# Antibody Fv variants against a molybdopterin synthase sulfur carrier subunit

The target is the molybdopterin synthase sulfur carrier subunit from Agaricomycetes.

Target sequence: MSITPQHTTEITVLYFAGASTATGLSSQQIQLPAPPSEPFKLSQLSALLVSLHPATNISKVLETSQWSVDAEMVDDPNAVVLKGGEEVAIIPPVSGG

Starting Fv, with heavy chain (HC) and light chain (LC) each numbered sequentially: VH: QVQLQESGPGLVKPSETLSLTCTVSGFSVSDHRLHWVRQAPGKGLEWLGVIRKDGRTSYNTPFTSRLTISVDTSKNQFSLKLSSVTAADTAVYYCARPGGRDGDHWGQGTLVTVSS VL: EIVLTQSPDFQSVTPKEKVTITCRASQSVDPMLHWYQQKPDQSPKLLIKHAKFLMSGIPSRFSGSGSGTDFTLTINSLEAEDAATYYCQQSFSSLWTFGQGTKLEIK

Predicted starting complex, target first:
């Protein structure tokens, strides 16, 4: 009998400002896709979020948003690997700030 | 279970180097950003610096010439060295890991007194 | 450097009363503003993350609000165990800063 491990990595996404307005959410628990041969990078999260919120303008909000992981701002989303358990915040630009 | 514990000498002479070690368990020092924060007696919290997963550091501006933060992955530790200390460096020193879903983790702190 | 200024520095408060502590940032740090509680001889304890998210295990009498440069920690119906020093902290920059602290005492 072969037992195939099920990928169950989960992250928490926090939505602020226009991202919260677009999704109607303050937070969301998100299962990362089952691991392929390569790690899931933060830069890939945008497409996943768009697929989870298809009737919204979240894609436009994400284009101008900054990101944080575990309360630390991210310089390059391509350099960040998500393993599960992270807290990722969507930080759109603040009007007048 | 995630734990952080500061260790080092409690007394350091002026002009010498203060050296502290944070020993961690429940995670690898190479997987997280790790911070040093201090608190002079009766005063507020003062951030000293951070070491990132890739070993790059950032230091609070007043400390850039005196502070070194480093990691030893084989011992699962990270360290602070502060050179040319004065009485103004007397403080409780904390190591900290900012957290995701499980929150922040701080050591219990260690008092270092700078006195001749 | 992002400067955080808390108000008041000190407050003596009667139990069951509402307490408000403010934190003003020299530039927008929204939403990377966090609140810590520190009791004597203890490590700081994170109460509220990202301005308004209450940490697990923290009593619901604590809440956070605000945006941009102005943030507020509120304690609804103060209890004796809430006597502590409270700090705001920003992580919008990789260079953390803390507010100077607000000490609460019970009358």
């Amino acid at each position: 009998m072969s037992i195939t491990p099920q990928h169950t990595t989960e992250i928490t996404v926090l939505y602020f400002a226009g991202a919260s307005t677009a999704t109607g959410l303050s937070s969301q628990q998100i299962q990362l896709p089952a691991p392929p041969s390569e790690p899931f990078k933060l830069s890939q999260l945008s497409a996943l979020l768009v697929s989870l919120h298809p009737a919204t303008n979240i894609s436009k909000v994400l284009e101008t948003s900054q990101w944080s992981v575990d309360a630390e701002m991210v310089d390059d989303p391509n350099a960040v690997v998500l393993k599960g358990g992270e807290e990722v915040a969507i930080i759109p630009p603040v009007s007048g700030g | 279970q995630v734990q952080l514990q500061e260790s080092g000498p409690g007394l350091v002479k002026p002009s010498e180097t203060l050296s502290l070690t944070c020993t961690v368990s429940g995670f690898s020092v190479s997987d997280h950003r790790l911070h040093w924060v201090r608190q002079a007696p009766g005063k507020g919290l003062e951030w000293l610096g951070v070491i990132r997963k890739d070993g790059r550091t950032s230091y609070n501006t007043p400390f850039t010439s005196r502070l070194t933060i480093s990691v030893d992955t084989s011992k699962n530790q990270f360290s602070l060295k502060l050179s040319s200390v004065t009485a103004a460096d007397t403080a409780v020193y904390y190591c900290a890991r900012p957290g995701g879903r499980d929150g922040d983790h701080w050591g219990q702190g260690t008092l270092v007194t700078v006195s001749s | 450097e992002i400067v955080l200024t808390q108000s008041p520095d000190f407050q003596s408060v009667t139990p069951k009363e509402k307490v408000t502590i403010t934190c003003r940032a020299s530039q927008s740090v929204d939403p990377m503003l966090h609140w810590y509680q520190q009791k004597p001889d203890q490590s700081p304890k994170l109460l509220i993350k990202h301005a308004k998210f209450l940490m697990s295990g923290i009593p619901s009498r604590f809440s956070g609000s605000g945006s941009g440069t102005d943030f507020t920690l509120t304690i609804n119906s103060l209890e004796a165990e809430d006597a502590a020093t409270y700090y705001c902290q920003q992580s919008f920059s990789s260079l953390w800063t803390f507010g100077q602290g607000t000490k609460l005492e019970i009358k």

All structures and outcomes described here are computed predictions, and none has been measured experimentally.

## Round 1: HC R101Y and LC D30N

HC R101Y with LC D30N is predicted to be deleterious, so the starting design remains the baseline. In CDR-H3, the arginine's salt bridge to target E10 gives way to tyrosine packing against target T12. LC position 30, in CDR-L1, only grazes target I91 before and after, while LC M32 loses its packing there. Giving up a polar contact without forming another may be the cost, but the mutations are not tested separately.

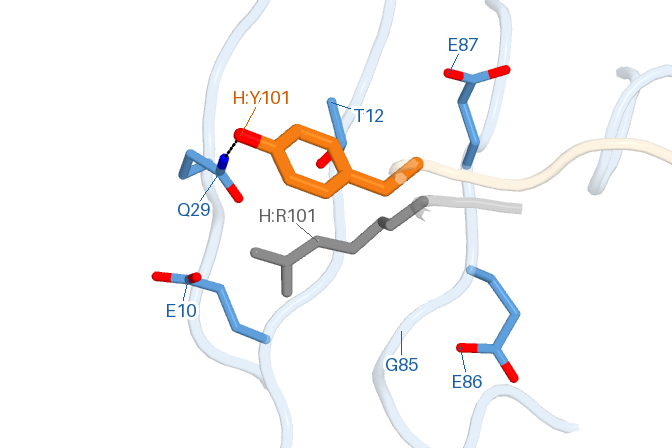
HC R101Y near target E10, T12 and E87, with the old side chain gray, the new one orange and target residues blue. In every panel, a dashed line is a polar contact in that particular model; the description keeps to bonds found in a majority of the models.

## Round 2: HC G100T

HC G100T is predicted to be neutral and is not kept. The CDR-H3 glycine lightly contacts target D70, G85 and E87, whereas threonine rests against D70. HC R33 gains a hydrogen bond to the target V69 backbone, and HC R52 a salt bridge to target E72. These gains may be offset by losing the HC D31 salt bridge to target K83 and the HC H35 hydrogen bond to target E72.

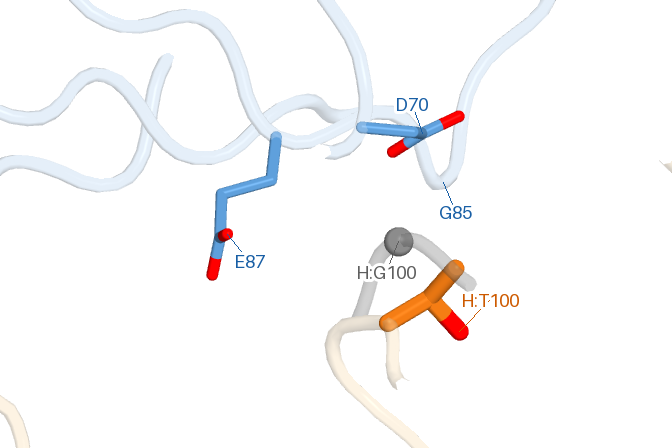
HC G100T beside target D70, G85 and E87.

## Round 3: LC M32K and LC F92M

Together, LC M32K and LC F92M give a far poorer predicted binder, and both are dropped. In the baseline, LC M32 in CDR-L1 lies against target S68, A71, E72, M73 and I91, and LC F92 in CDR-L3 also meets target M73. The variant cannot be placed reliably on the target, so its contacts are unknown. Burying a lysine charge among largely nonpolar neighbours is a plausible penalty, as is losing the aromatic ring.

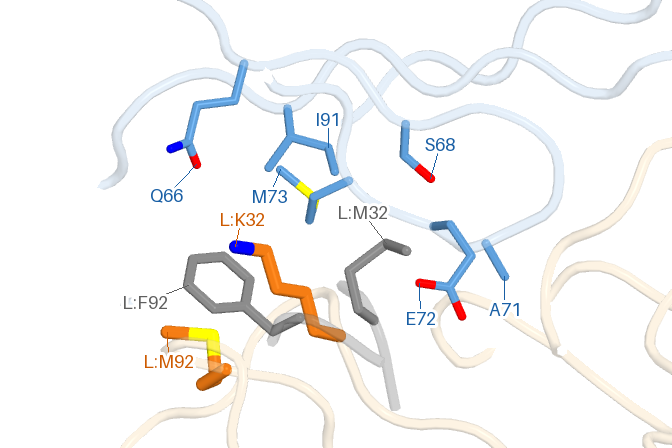
LC M32K and LC F92M with target S68, A71, E72, M73 and I91.

## Round 4: HC R33S

HC R33S is predicted to be beneficial and enters the baseline. The CDR-H1 arginine packs against target E72 and forms a salt bridge with it. Serine hydrogen-bonds to that glutamate instead, and HC R52 takes over the salt bridge. The smaller residue may let the two positions share the carboxylate more comfortably. This apparently outweighs losing the HC H35 hydrogen bond to target E72 and the packing of LC K49 against target E87.

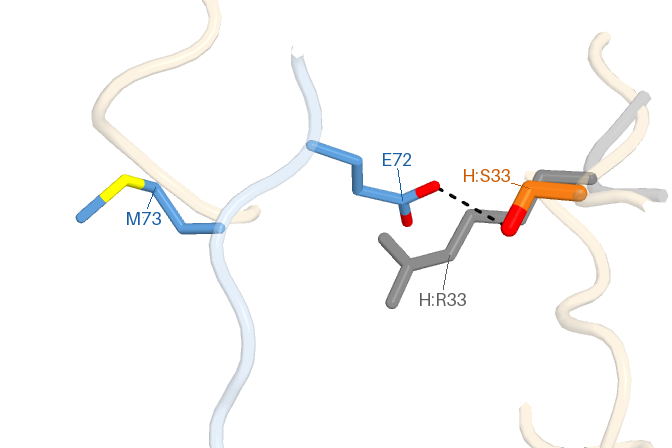
HC R33S next to target E72 and M73.

## Round 5: HC R56S and HC G100P

Combining HC R56S with HC G100P leaves predicted binding about the same, and the baseline stands. In CDR-H2, the arginine only brushes target D75, and serine makes no lasting contact. Proline turns a marginal contact with target D70 into packing against target D70, E86 and E87. As with threonine, filling space at HC position 100 brings no evident gain, although the paired mutations could mask each other.

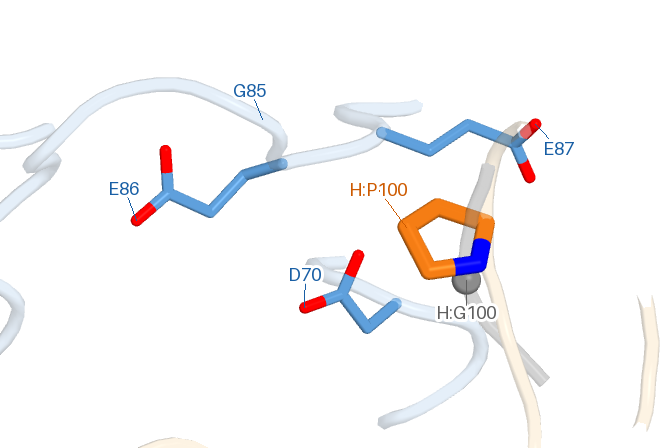
HC G100P with target D70, G85, E86 and E87.

## Round 6: LC F92V

By the model, LC F92V makes the Fv far less likely to bind, and it is discarded. Phenylalanine sits against target M73, which the short, branched valine scarcely reaches. Contacts with target E72 also shift: HC R52 loses its salt bridge, while HC H35 regains a hydrogen bond and LC M32 regains packing. Aromatic rings pair well with methionine, and this single mutation suggests that the pairing helps seat the wider interface.

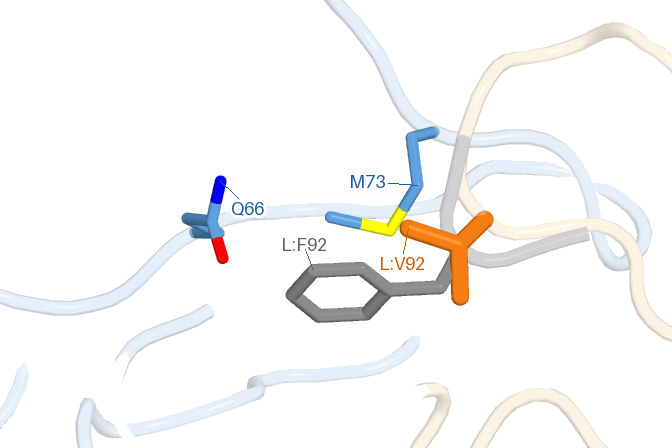
LC F92V near target Q66 and M73.

## Round 7: LC F53M and LC W96Y

The variant with LC F53M and LC W96Y is superior by the score, and both mutations join HC R33S in the baseline. In CDR-L2, phenylalanine contacts target L14 and F16, while methionine retains only L14. In CDR-L3, tryptophan skims target A71, and tyrosine skims both A71 and E72. These contacts do not explain the gain, and neither mutation can be credited alone.

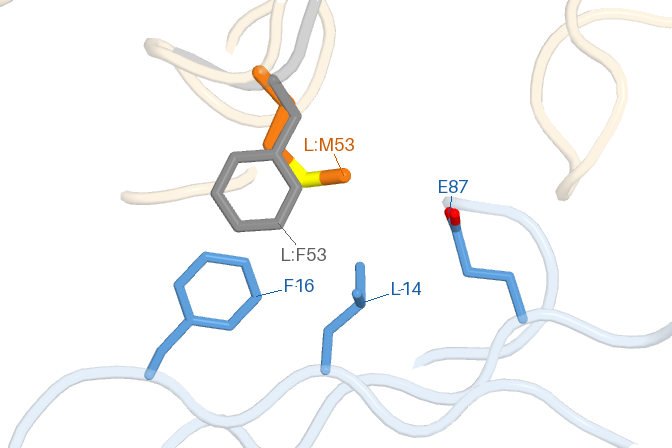
LC F53M alongside target L14, F16 and E87.

## Round 8: HC R101K and LC H50D

HC R101K plus LC H50D is predicted to be strongly deleterious, and neither is retained. The arginine forms a salt bridge with target E10 and hydrogen bonds with target T12 and Q29, whereas lysine makes only glancing contact with target Q29 and E87. In CDR-L2, aspartate preserves the histidine's packing against target F16 but puts a negative charge close to target E87. Charge repulsion and the lost polar contacts may both contribute.

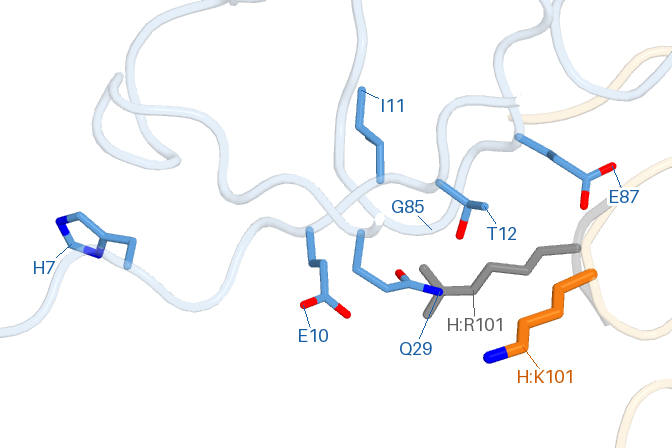
HC R101K among target E10, T12, Q29 and E87.

## Round 9: HC P98L

HC P98L yields a better predicted binder and is carried forward. This CDR-H3 position has only slight contact with target D70, whether it holds proline or leucine. Elsewhere, HC R101 gains packing against target E87, and LC H50 against target A71. The benefit therefore seems indirect, perhaps because removing proline's backbone constraint lets the loop and its neighbours settle differently.

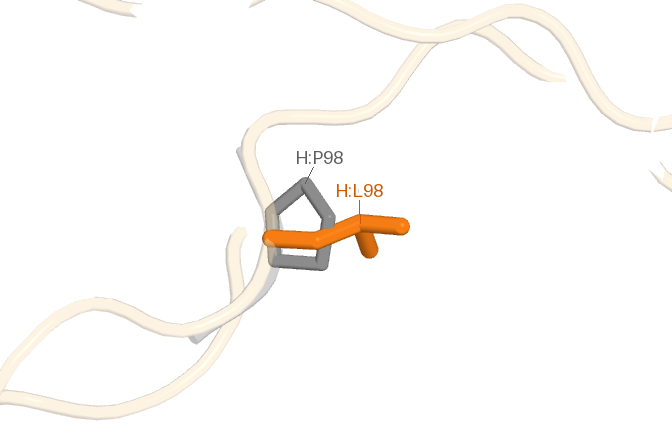
HC P98L, with no target residue close enough to be drawn.

## Round 10: LC S91G

The predicted effect of LC S91G is neutral, so serine stays. This CDR-L3 serine hydrogen-bonds to the backbone of target A71, while glycine only grazes target A71 and M73. LC Y96 picks up a hydrogen bond to the same residue's backbone, which may compensate. LC H50 loses its packing against target L14 and A71 without an evident net cost.

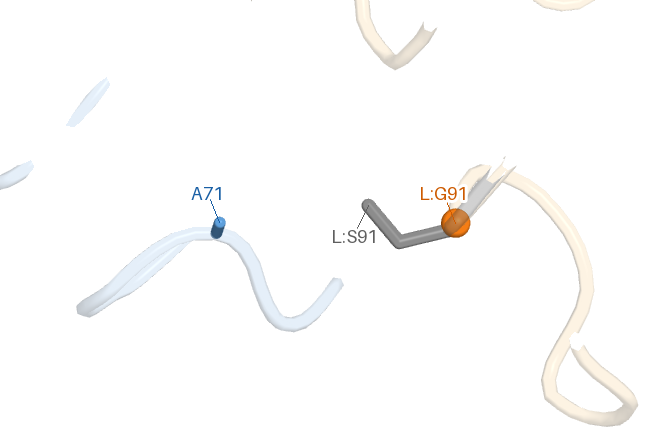
LC S91G beside target A71.

## Round 11: HC R101H and LC P31V

With HC R101H and LC P31V, the Fv is about as likely to bind, by the model, and the baseline is unchanged. The arginine has a salt bridge to target E10, a hydrogen bond to T12 and packing against G85 and E87. Histidine lies against target T12 and E87 and hydrogen-bonds to E87, which may replace what is lost.

In CDR-L1, valine keeps the proline's contact with target F16 but not with I91, which LC D30 now meets. LC H50 also loses its packing against target L14.

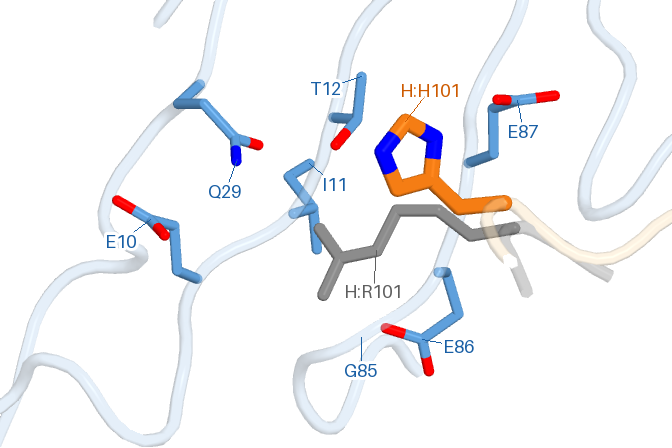
HC R101H near target E10, T12, G85 and E87.

## Round 12: LC S91F

LC S91F is inferior to the baseline by the score and is set aside. Phenylalanine replaces the hydrogen bond to the target A71 backbone with packing, and LC Y96 again supplies such a bond. However, packing is lost between HC R101 and target E87, LC P31 and target I91, and LC M32 and target S68. Since glycine gives up the same hydrogen bond without penalty, the ring's bulk is the likelier cause.

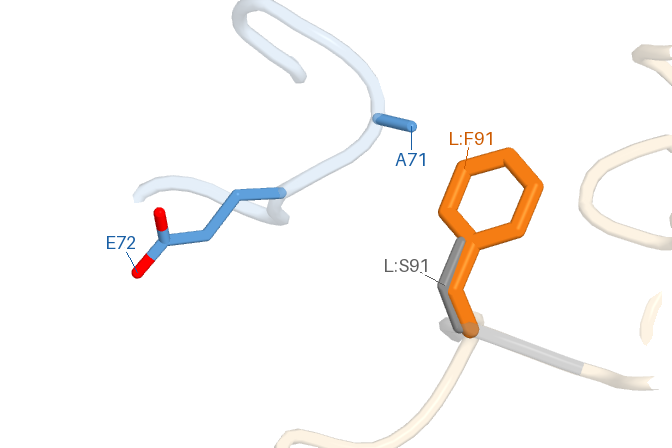
LC S91F with target A71 and E72.

## Round 13: HC R56H

HC R56H is an equivalent predicted binder and is not adopted. In the current baseline, the arginine forms a salt bridge with target D75, whereas histidine holds no consistent contact with the target. The salt bridge thus appears to contribute little, as is common when water competes for both charges. This agrees with the neutral result for the pair containing HC R56S.

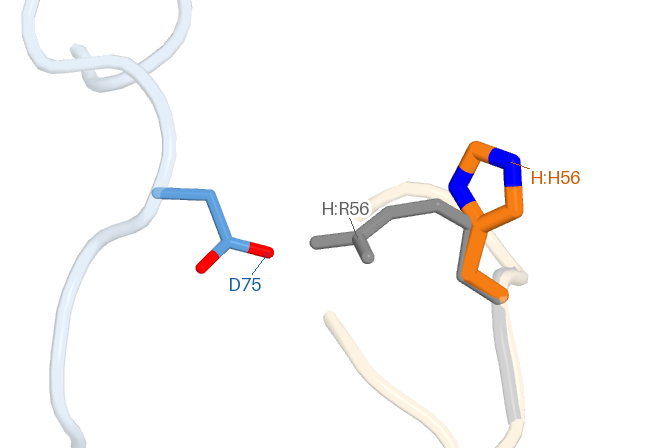
HC R56H and target D75.

## Round 14: LC H50W

LC H50W is level with the baseline by the score, and histidine is retained. Tryptophan keeps the histidine's contacts with target L14, F16 and A71, extends to target E87, A89 and I91, and hydrogen-bonds to E87. Meanwhile, LC M32 loses its packing against target S68. The site evidently has room for a larger ring, but the cost of accommodating it may cancel the added contact.

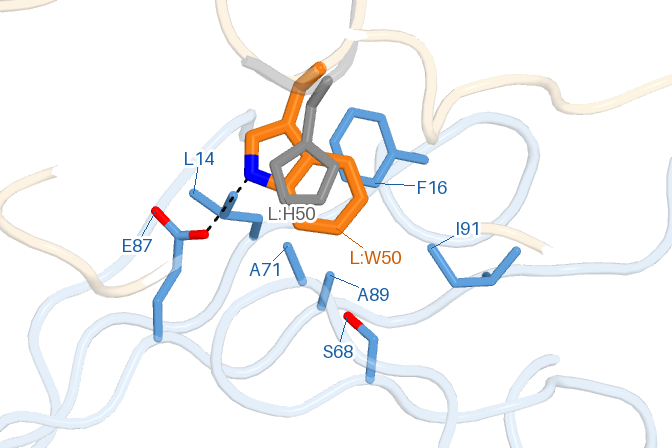
LC H50W among target L14, F16, A71, E87, A89 and I91.

## Round 15: LC M53H

LC M53H is predicted to be neutral, leaving methionine in place. Methionine rests against target L14, while histidine has no stable target contact. Packing also disappears between LC M32 and target S68, and between LC H50 and target L14 and A71. The contacts do not explain why this costs so little, but they suggest that LC position 53 is not an anchor.

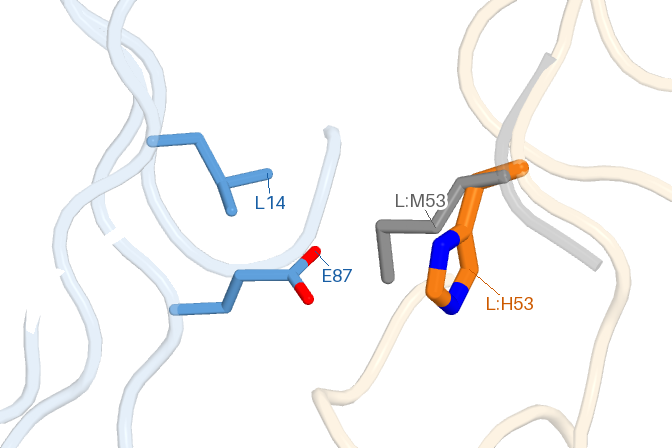
LC M53H near target L14 and E87.

## Final design

The best design of the series carries HC R33S, HC P98L, LC F53M and LC W96Y. It is a far better predicted binder than the start, and its interface is modelled with confidence.

Final sequence: VH: QVQLQESGPGLVKPSETLSLTCTVSGFSVSDHSLHWVRQAPGKGLEWLGVIRKDGRTSYNTPFTSRLTISVDTSKNQFSLKLSSVTAADTAVYYCARLGGRDGDHWGQGTLVTVSS VL: EIVLTQSPDFQSVTPKEKVTITCRASQSVDPMLHWYQQKPDQSPKLLIKHAKMLMSGIPSRFSGSGSGTDFTLTINSLEAEDAATYYCQQSFSSLYTFGQGTKLEIK

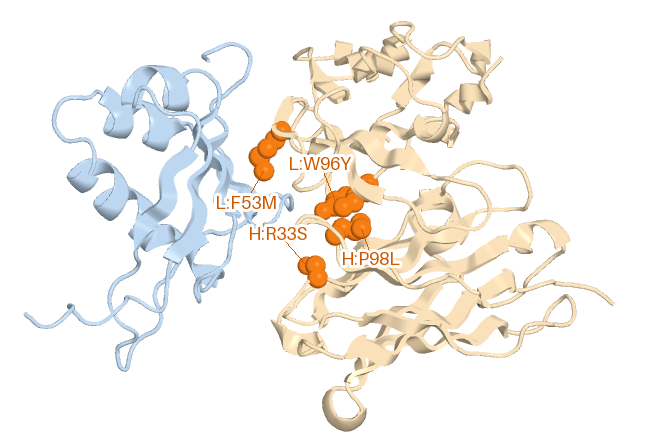
The whole final complex, with the target pale blue, the binder pale orange and side chains that differ from the start as orange spheres.

## What the predictions favor against this target

The predictions favor nonpolar and aromatic LC side chains over target L14, F16, A71, M73 and I91. The clearest case is LC F92 against target M73, where valine alone brings a large penalty. LC M32 spans much of this surface and appears suited to an uncharged, flexible residue, though it is only mutated in a pair. LC P31 and LC H50 cover target F16, and LC position 50 accepts either histidine or tryptophan. LC position 91 does best with a small residue, with a hydrogen bond to the target A71 backbone coming from LC S91 or LC Y96.

Around this patch, the modelled interface is polar. Target E72 is best served by a small hydrogen-bonding residue at HC position 33, with HC R52 supplying the charge. HC D31 pairs with target K83, and LC K49 with target E87, though neither is mutated. HC position 101 seems to need a polar contact, made by arginine with target E10 and T12 or, in a paired variant, by histidine with target E87. Leucine is favored over proline at HC position 98, and LC M53 with LC Y96 over the original pair, despite little direct contact.

The predictions argue against a short side chain at LC position 92 and bulk at LC position 91. Less certainly, because the evidence comes from paired mutations, they disfavor lysine at LC position 32, an acid at LC position 50 near target E87, and tyrosine or lysine at HC position 101. Simply adding contact, as at HC position 100 or LC position 50, does not improve predicted binding.